The target is the PLAT repeat-containing protein of Thiorhodococcus drewsii.

Target sequence: MRLSPQQEINPSPFPLNVSQVQVPNGKYVKTGANVWSEYDASGKPTYKFRETNRDAWSVYLNDPSRNVQLQLDLHRKWVSYGEDGGPKRDLYRITSAKG

Starting minibinder sequence: NDDDGESEASKRRRIRRIRRRLVALYQEVAAARAATGKAAIAQLKRVVGQPLQRLDDKVAAGERFSSEELRSYEDVIDDMRVYLREVQ

Predicted starting complex, target first:
Amino acid sequence: MRLSPQQEINPSPFPLNVSQVQVPNGKYVKTGANVWSEYDASGKPTYKFRETNRDAWSVYLNDPSRNVQLQLDLHRKWVSYGEDGGPKRDLYRITSAKG
Amino acid sequence: NDDDGESEASKRRRIRRIRRRLVALYQEVAAARAATGKAAIAQLKRVVGQPLQRLDDKVAAGERFSSEELRSYEDVIDDMRVYLREVQ
């Protein structure tokens, strides 16, 4: 079977090189050195985040204006959400990612 | 949960294999880091030990692994090997 690059059946990249994460209702895109933007399903930008860290499992984001923490977990394939440094819960399944 | 369809004996064999692969990969990345100043290798060196440490901590605590959890370790190993190959 042959797929074009535009058909988005890509293996998930490793956290050190990922720049875009897709979920069913939108996406997260690195738009600056430590800046990520969230977009809804219609492509409208919604929230911005500061990238705080990457490890072997994930990219970690923070929105200090709301004290929200996200973990883009590339091996479990979940976007997890927490507030005020509290526990995170799985919000959205990651459907694809790219570097 | 013991009912994920994989026996504990099978899981123990996977854990041993995962650990061997993580140790080997750690050593390979350390050697690559010693041979080059490339930033991508330095970043991989910074993170490559984390899955091994997490695995060893959970084993030492006597905790059980689900099959899905073991799959995530196998995926992390594969991803790190691809990354290493691409940045060398």

All structures and binding effects described here are computed predictions that only experiments could confirm.

## Trial 1: Arg54, Tyr73 and Met80

The binder receives p.Arg54Tyr/p.Tyr73Phe/p.Met80Ile. Arg54 in its second helix and Tyr73 in its third both rest against target Trp57, while Met80, also in the third, touches target Phe14. The variant scores far below the starting design. It has no reliable placement on the target, and with both aromatic contact sites altered at once, no single replacement can be blamed.

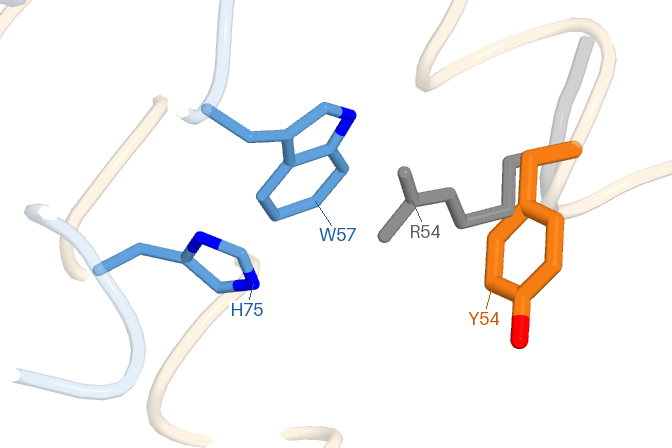
Binder p.Arg54Tyr, overlaid on the earlier pose near target Trp57 and His75, with the old side chain gray, the new one orange and target residues blue. Here and below, any dashes link polar atoms that lie close in one sampled model; a bond that most other predictions lack is treated as absent in the text.

## Trial 2: Val47

The replacement p.Val47Leu adds a carbon to a second-helix side chain nestled among target Phe14, Asp55 and Ala56. The modelled interaction gets much weaker, and the binding arrangement becomes uncertain. Both residues are hydrophobic, so shape is the likely issue: leucine reaches farther than valine and may not fit the same space.

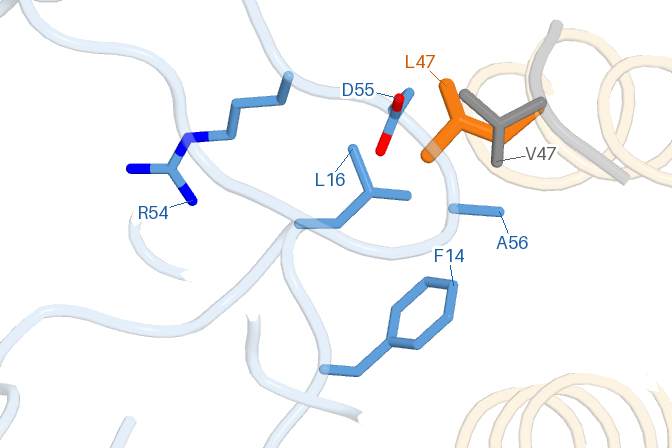
Binder p.Val47Leu among target Phe14, Leu16, Arg54, Asp55 and Ala56.

## Trial 3: Arg46, Tyr73 and Asp79

In p.Arg46Met/p.Tyr73Asp/p.Asp79Leu, second-helix Arg46 starts out hydrogen-bonded to the backbone of target Arg54. On the binder's third helix, Tyr73 meets target Trp57 and Asp79 meets target Phe14. This combination scores well below the start, with no dependable pose. Methionine cannot reproduce arginine's side-chain hydrogen bond, but the lost ring or the lost charge at the other positions could matter as much.

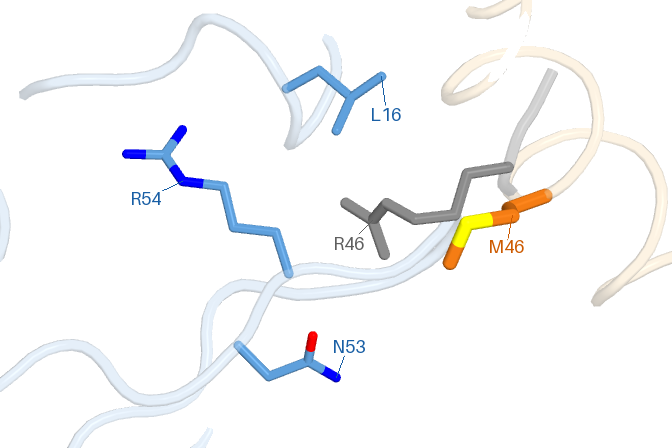
Binder p.Arg46Met, overlaid on the earlier pose near target Leu16, Asn53 and Arg54.

## Trial 4: Tyr73

On its own, p.Tyr73Phe removes just the hydroxyl from a binder ring that lies against target Trp57. The modelled interaction weakens. Phe73 makes no consistent contact with the target, and binder Ser72 loses touch with target His75. A ring alone seems insufficient here; a polar group may help hold it in position.

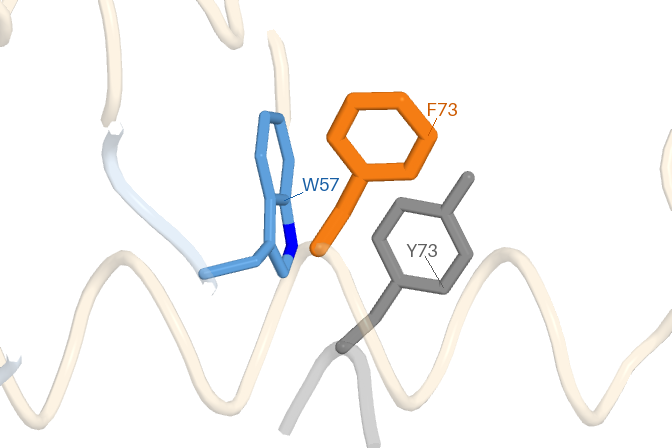
Binder p.Tyr73Phe beside target Trp57.

## Trial 5: Gln43, Val47 and Met80

This trial applies p.Gln43His/p.Val47Ala/p.Met80Gln. Second-helix Gln43 only grazes target Leu16, whereas binder Val47 contacts target Phe14, Asp55 and Ala56, and binder Met80 contacts the same Phe14. The result falls far below the start, and its position on the target is unresolved. Shrinking the valine and making the methionine polar may strip hydrophobic cover from target Phe14, although neither effect is isolated.

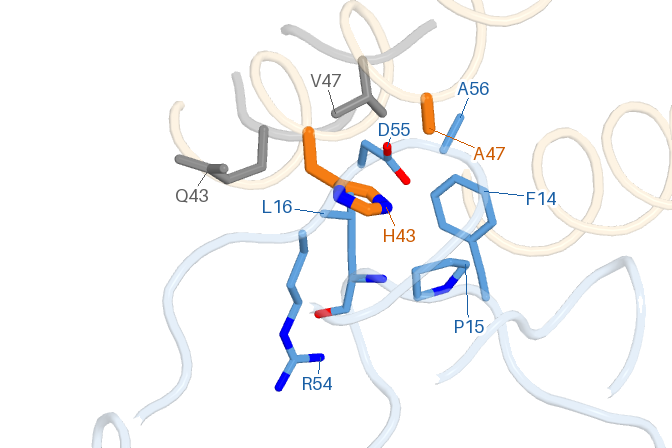
Binder p.Gln43His/p.Val47Ala, overlaid on the earlier pose near target Phe14, Leu16, Asp55 and Ala56.

## Trial 6: Gln43, Ser72 and Glu86

The replacements p.Gln43Tyr/p.Ser72Gln/p.Glu86Tyr enlarge residues around the interface's edge. Binder Gln43 brushes target Leu16; on the third helix, Ser72 sits against target His75 and Glu86 skims target Asn17. The modelled interaction becomes far weaker, with no trustworthy complex to inspect. Crowding is a possible cause, but it cannot be traced to one site.

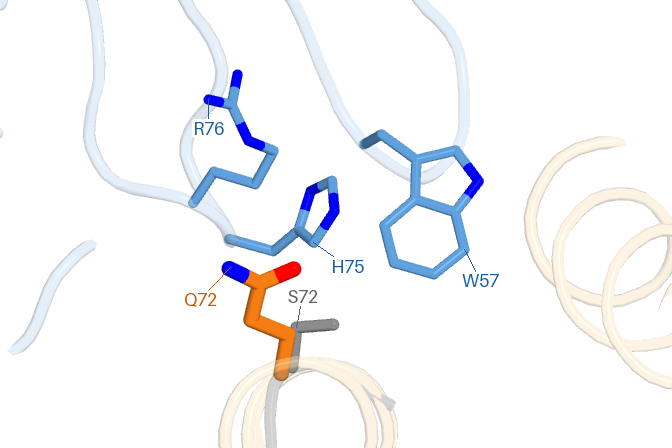
Binder p.Ser72Gln, overlaid on the earlier pose near target Trp57, His75 and Arg76.

## Trial 7: Gln50, Arg54 and Ser72

With p.Gln50Phe/p.Arg54Tyr/p.Ser72Trp, three polar binder residues become aromatic. Second-helix Gln50 touches target Asp55 and hydrogen-bonds to the backbone of target Ala56, while binder Arg54 and Ser72 adjoin target Trp57 and His75, respectively. The variant scores far below the start and finds no convincing pose. Phenylalanine cannot keep the glutamine's hydrogen bond, and the added rings may be too bulky together.

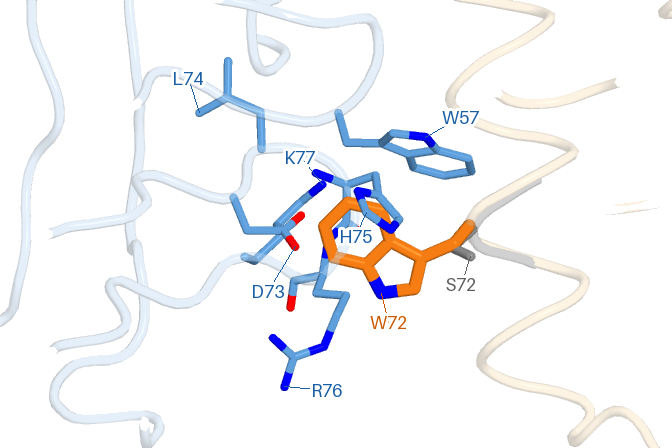
Binder p.Ser72Trp, overlaid on the earlier pose near target Trp57, His75 and their neighbors.

## Trial 8: Val47, Asp79 and Met80

All the binder residues changed by p.Val47Ala/p.Asp79Tyr/p.Met80Arg touch target Phe14, and Val47 also reaches target Asp55 and Ala56. A much weaker modelled interaction follows, without a well-defined binding geometry. Together the replacements probably disrupt the setting of the target's ring, shrinking one neighbor, enlarging another and giving the third a positive charge.

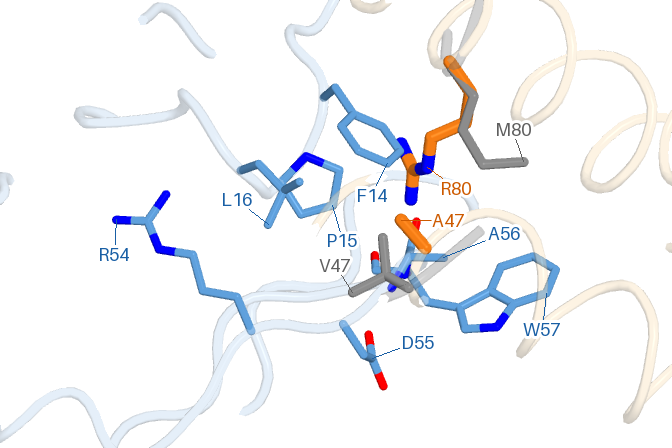
Binder p.Val47Ala/p.Met80Arg, overlaid on the earlier pose near target Phe14, Asp55, Ala56 and Trp57.

## Trial 9: Asp79

The replacement p.Asp79Glu keeps the negative charge but lengthens a binder side chain that rests on target Phe14. It scores below the start. Yet Glu79 retains that contact and also touches and hydrogen-bonds to target His75, while binder Val76 gains contact with target Phe14. These gains do not explain the decline, though ordering a longer, more flexible side chain may carry a cost.

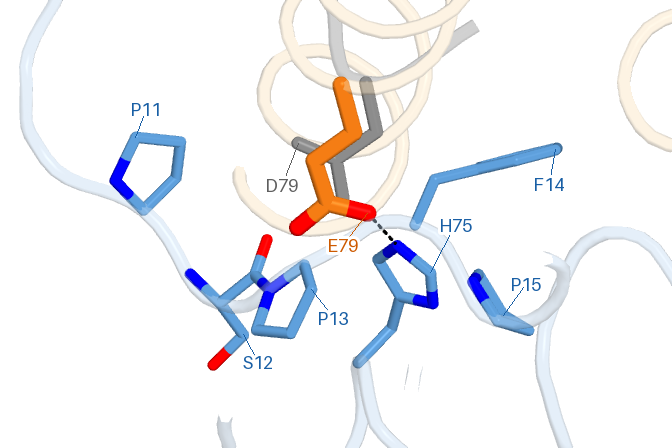
Binder p.Asp79Glu near target Phe14, His75 and the stretch from Pro11 to Pro15.

## Trial 10: Tyr73

Here p.Tyr73His puts a smaller, nitrogen-containing ring where the binder's tyrosine meets target Trp57. The modelled interaction gets stronger, and this variant becomes the best design so far.

His73 stays against target Trp57 while the surrounding contacts shift. Binder Gln43 and Leu44 now pack against target Leu16, and binder Arg46 adds a hydrogen bond to target Asn53. Binder Gln50 and Pro51 lose their respective hydrogen bond and packing with target Ala56, and binder Arg54 leaves target Trp57. Since histidine outperforms tyrosine and phenylalanine trails it, a compact polar ring probably lets the helices seat better.

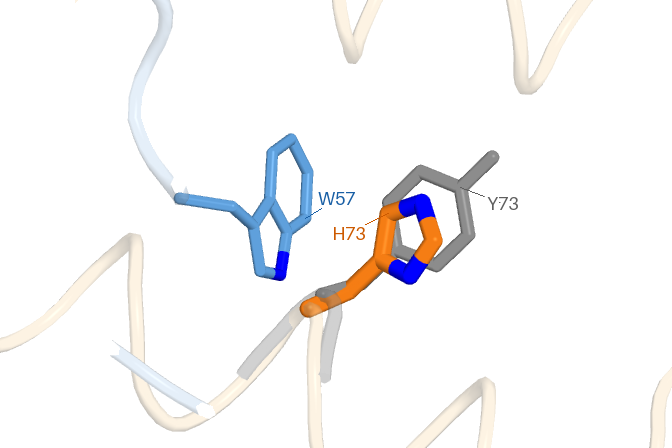
Binder p.Tyr73His beside target Trp57, with the earlier binder overlaid on the variant's pose.

## Trial 11: Asp79

With His73 carried forward, p.Asp79Asn swaps the binder's carboxylate beside target Phe14 for a neutral amide of similar size. The variant scores far below the best design so far and cannot be placed with confidence. Because the shape hardly changes, the negative charge probably matters, even though the aspartate has no identified salt bridge to the target.

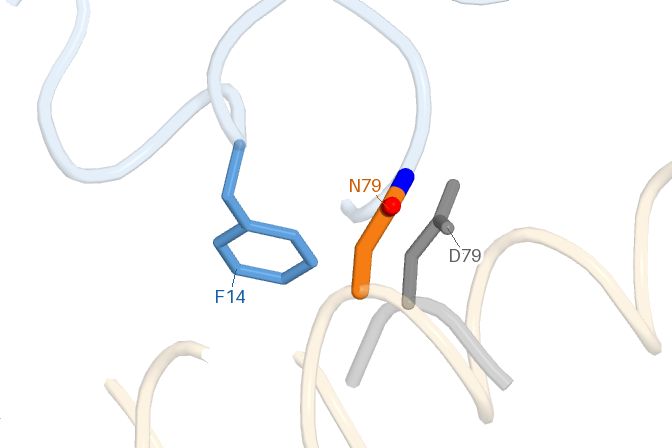
Binder p.Asp79Asn beside target Phe14.

## Trial 12: Arg54

In the best design so far, binder Arg54 forms a salt bridge with target Asp55; p.Arg54Asn makes it shorter and neutral. The modelled interaction weakens sharply. Asn54 has no lasting target contact, and binder Arg46 loses its hydrogen bonds to target Asn53 and the target Arg54 backbone. At target His75, binder Ser72 gains packing and a hydrogen bond, while binder Asp75 trades its hydrogen bond for packing. Arginine's reach and charge may help keep the whole second helix aligned.

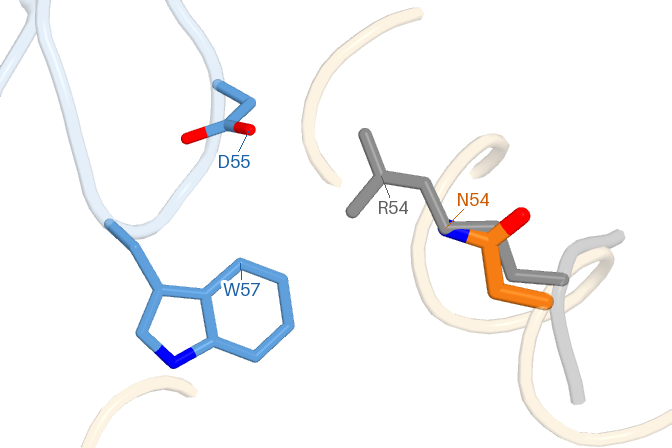
Binder p.Arg54Asn near target Asp55 and Trp57.

## Trial 13: Arg46

The replacement p.Arg46Tyr alters the binder residue that hydrogen-bonds to target Asn53 and the backbone of target Arg54. This one scores below the best design so far. Tyr46 makes only glancing contact with those two strand residues. A rigid ring with one hydroxyl seems a poor substitute for a flexible side chain carrying several hydrogen-bond donors.

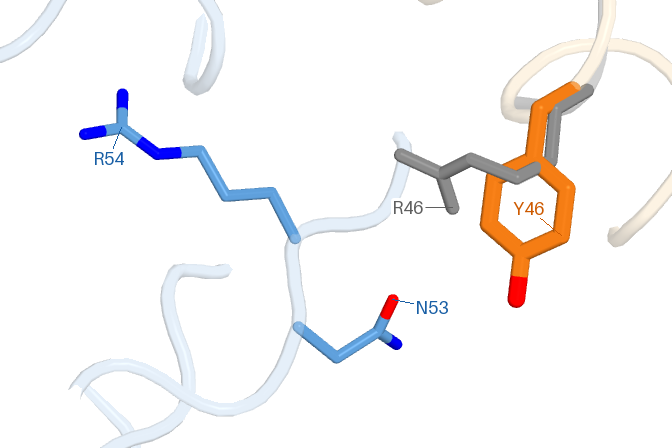
Binder p.Arg46Tyr beside target Asn53 and Arg54.

## Trial 14: Pro51, His73 and Tyr83

The combination p.Pro51Gln/p.His73Tyr/p.Tyr83Phe includes a return to the binder's original tyrosine at 73. Second-helix Pro51 and third-helix His73 contact target Trp57, and third-helix Tyr83 lies across target Phe14, Leu16 and Asn17. The modelled interaction is weaker than in the best design so far.

All three positions keep their partners, and Gln51 also reaches target Ala56. Binder Arg54 returns to target Trp57, while binder Leu44 loses target Leu16. Giving up His73 could account for the drop, given trial 10, so the other replacements cannot be judged separately.

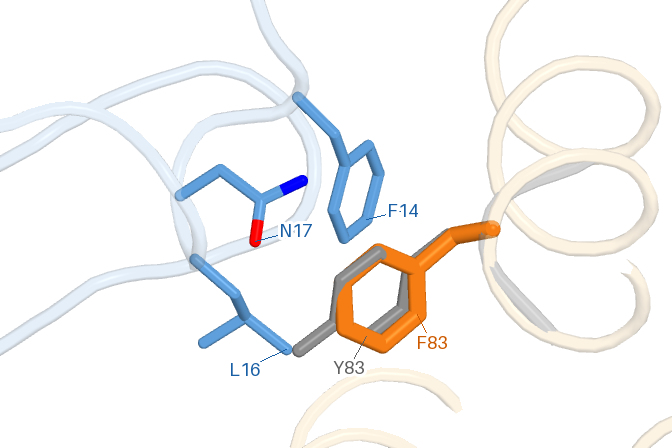
Binder p.Tyr83Phe against target Phe14, Leu16 and Asn17.

## Trial 15: Pro51, Val82 and Leu84

Of the binder residues changed by p.Pro51Ala/p.Val82Ala/p.Leu84Phe, Pro51 touches target Trp57, while third-helix Val82 and Leu84 have no regular target partner. The variant scores above the best design so far and takes its place, carrying all three replacements forward.

Ala51 keeps the contact with target Trp57, and Ala82 and Phe84 remain without persistent target contacts. Binder Gln50 gains a hydrogen bond to target Asn53. Binder Arg54 exchanges its salt bridge to target Asp55 for packing against target Trp57, and binder Leu44 leaves target Leu16. Alanine suits a helix better than proline or valine, and phenylalanine could alter the binder's internal packing, but the credit belongs to the set.

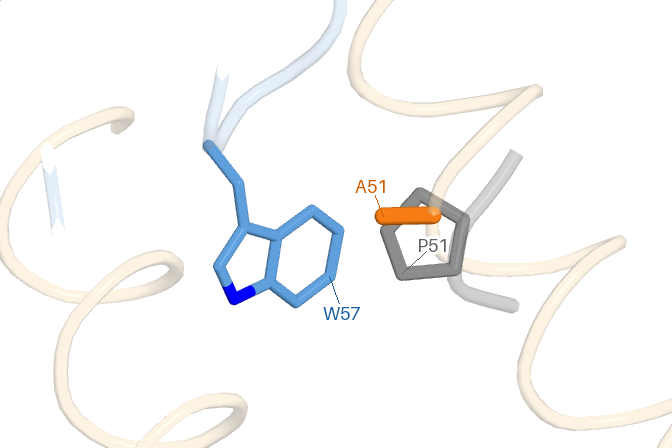
Binder p.Pro51Ala beside target Trp57.

## Trial 16: Asp79

The replacement p.Asp79Ile offers target Phe14 a hydrophobic neighbor instead of the binder's aspartate. The modelled interaction becomes much weaker than in the best design so far. Ile79 still touches the ring, so the contacts do not explain the loss. Alongside the glutamate and asparagine results, it suggests a preference for a side chain that is both short and negatively charged.

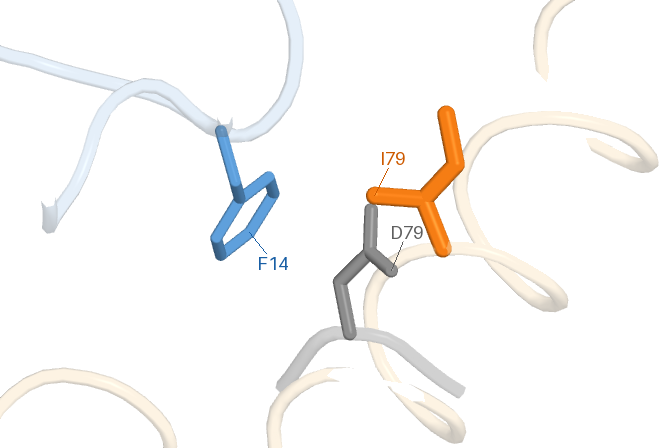
Binder p.Asp79Ile beside target Phe14.

## Trial 17: Ser72

Binder Ser72 now hydrogen-bonds to target Trp57, and p.Ser72Tyr moves its hydroxyl to the end of a large ring. The variant lands far below the best design so far. Tyr72 packs against target Trp57 and His75 without the serine's hydrogen bond. The bonds from binder Gln50 to target Asn53 and from binder Asp75 to target His75 also disappear. The extra bulk probably pushes these polar partners out of alignment.

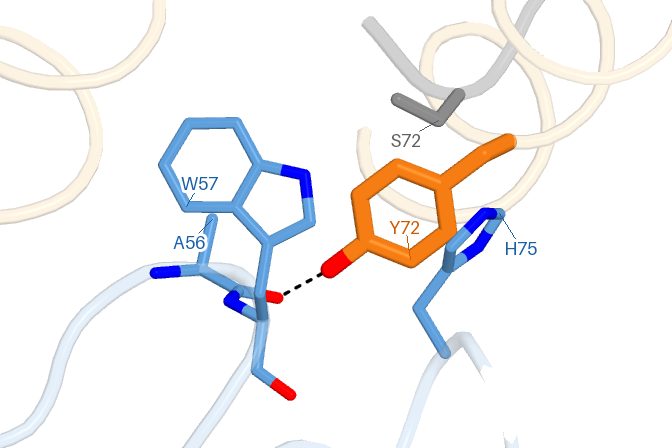
Binder p.Ser72Tyr near target Ala56, Trp57 and His75.

## Trial 18: Arg46, Ser72 and His73

The binder receives p.Arg46Phe/p.Ser72His/p.His73Lys. Arg46 hydrogen-bonds to target Asn53 and the target Arg54 backbone, while binder Ser72 hydrogen-bonds to target Trp57 and binder His73 rests against it. The variant scores far below the best design so far, leaving no credible pose. Lost hydrogen bonds, added bulk at 72 and the missing ring at 73 may all contribute.

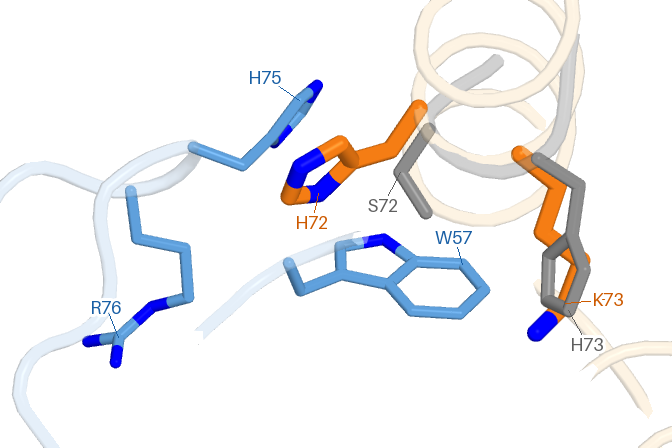
Binder p.Ser72His/p.His73Lys, overlaid on the earlier pose near target Trp57, His75 and Arg76.

## What the predictions favor

The best design overall comes from trial 15 and carries p.Pro51Ala/p.Tyr73His/p.Val82Ala/p.Leu84Phe. It scores far above the start, and its interface is predicted with confidence.

Final sequence: NDDDGESEASKRRRIRRIRRRLVALYQEVAAARAATGKAAIAQLKRVVGQALQRLDDKVAAGERFSSEELRSHEDVIDDMRAYFREVQ

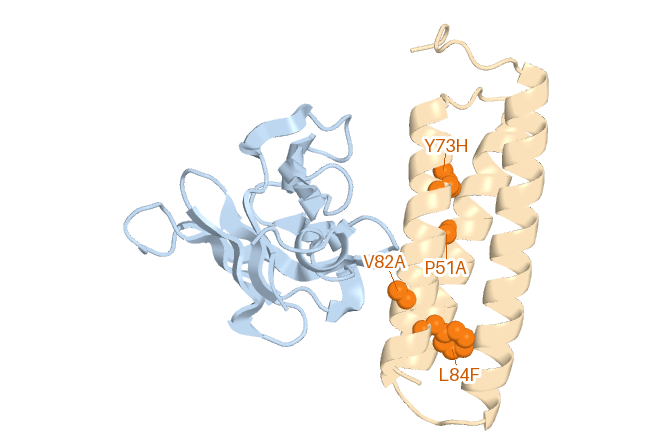
The final complex, with the target pale blue, the binder pale orange and side chains that differ from the start shown as orange spheres.

The modelled interface centers on two aromatic loop residues of the target, Phe14 and Trp57. Target Phe14 is enclosed by binder Leu44, Asp79, Met80 and Tyr83, while binder Gln43, Val47 and Tyr83 cover nearby target Leu16. The predictions favor compact, hydrophobic valine over leucine at binder position 47, and short, acidic aspartate at 79. Binder Met80 and Tyr83 are retained, but neither is tested alone.

Around target Trp57, they favor a small polar ring at binder position 73, a small hydrogen-bonding serine at 72 and a long arginine at 54. Binder Ala51 and Val76 complete this packing, with Ala51 supported only together with Ala82 and Phe84. At the polar edges, binder position 46 prefers arginine, which bonds to target Asn53 and the target Arg54 backbone. Binder Gln50 and Asp75 add hydrogen bonds to target Asn53 and His75, respectively.

The predictions argue against extra bulk at binder positions 47 and 72, a nonpolar ring at 73, loss of either arginine at 46 or 54, and lengthening or neutralizing Asp79. They favor a close fit with well-placed polar groups over simply adding contact surface.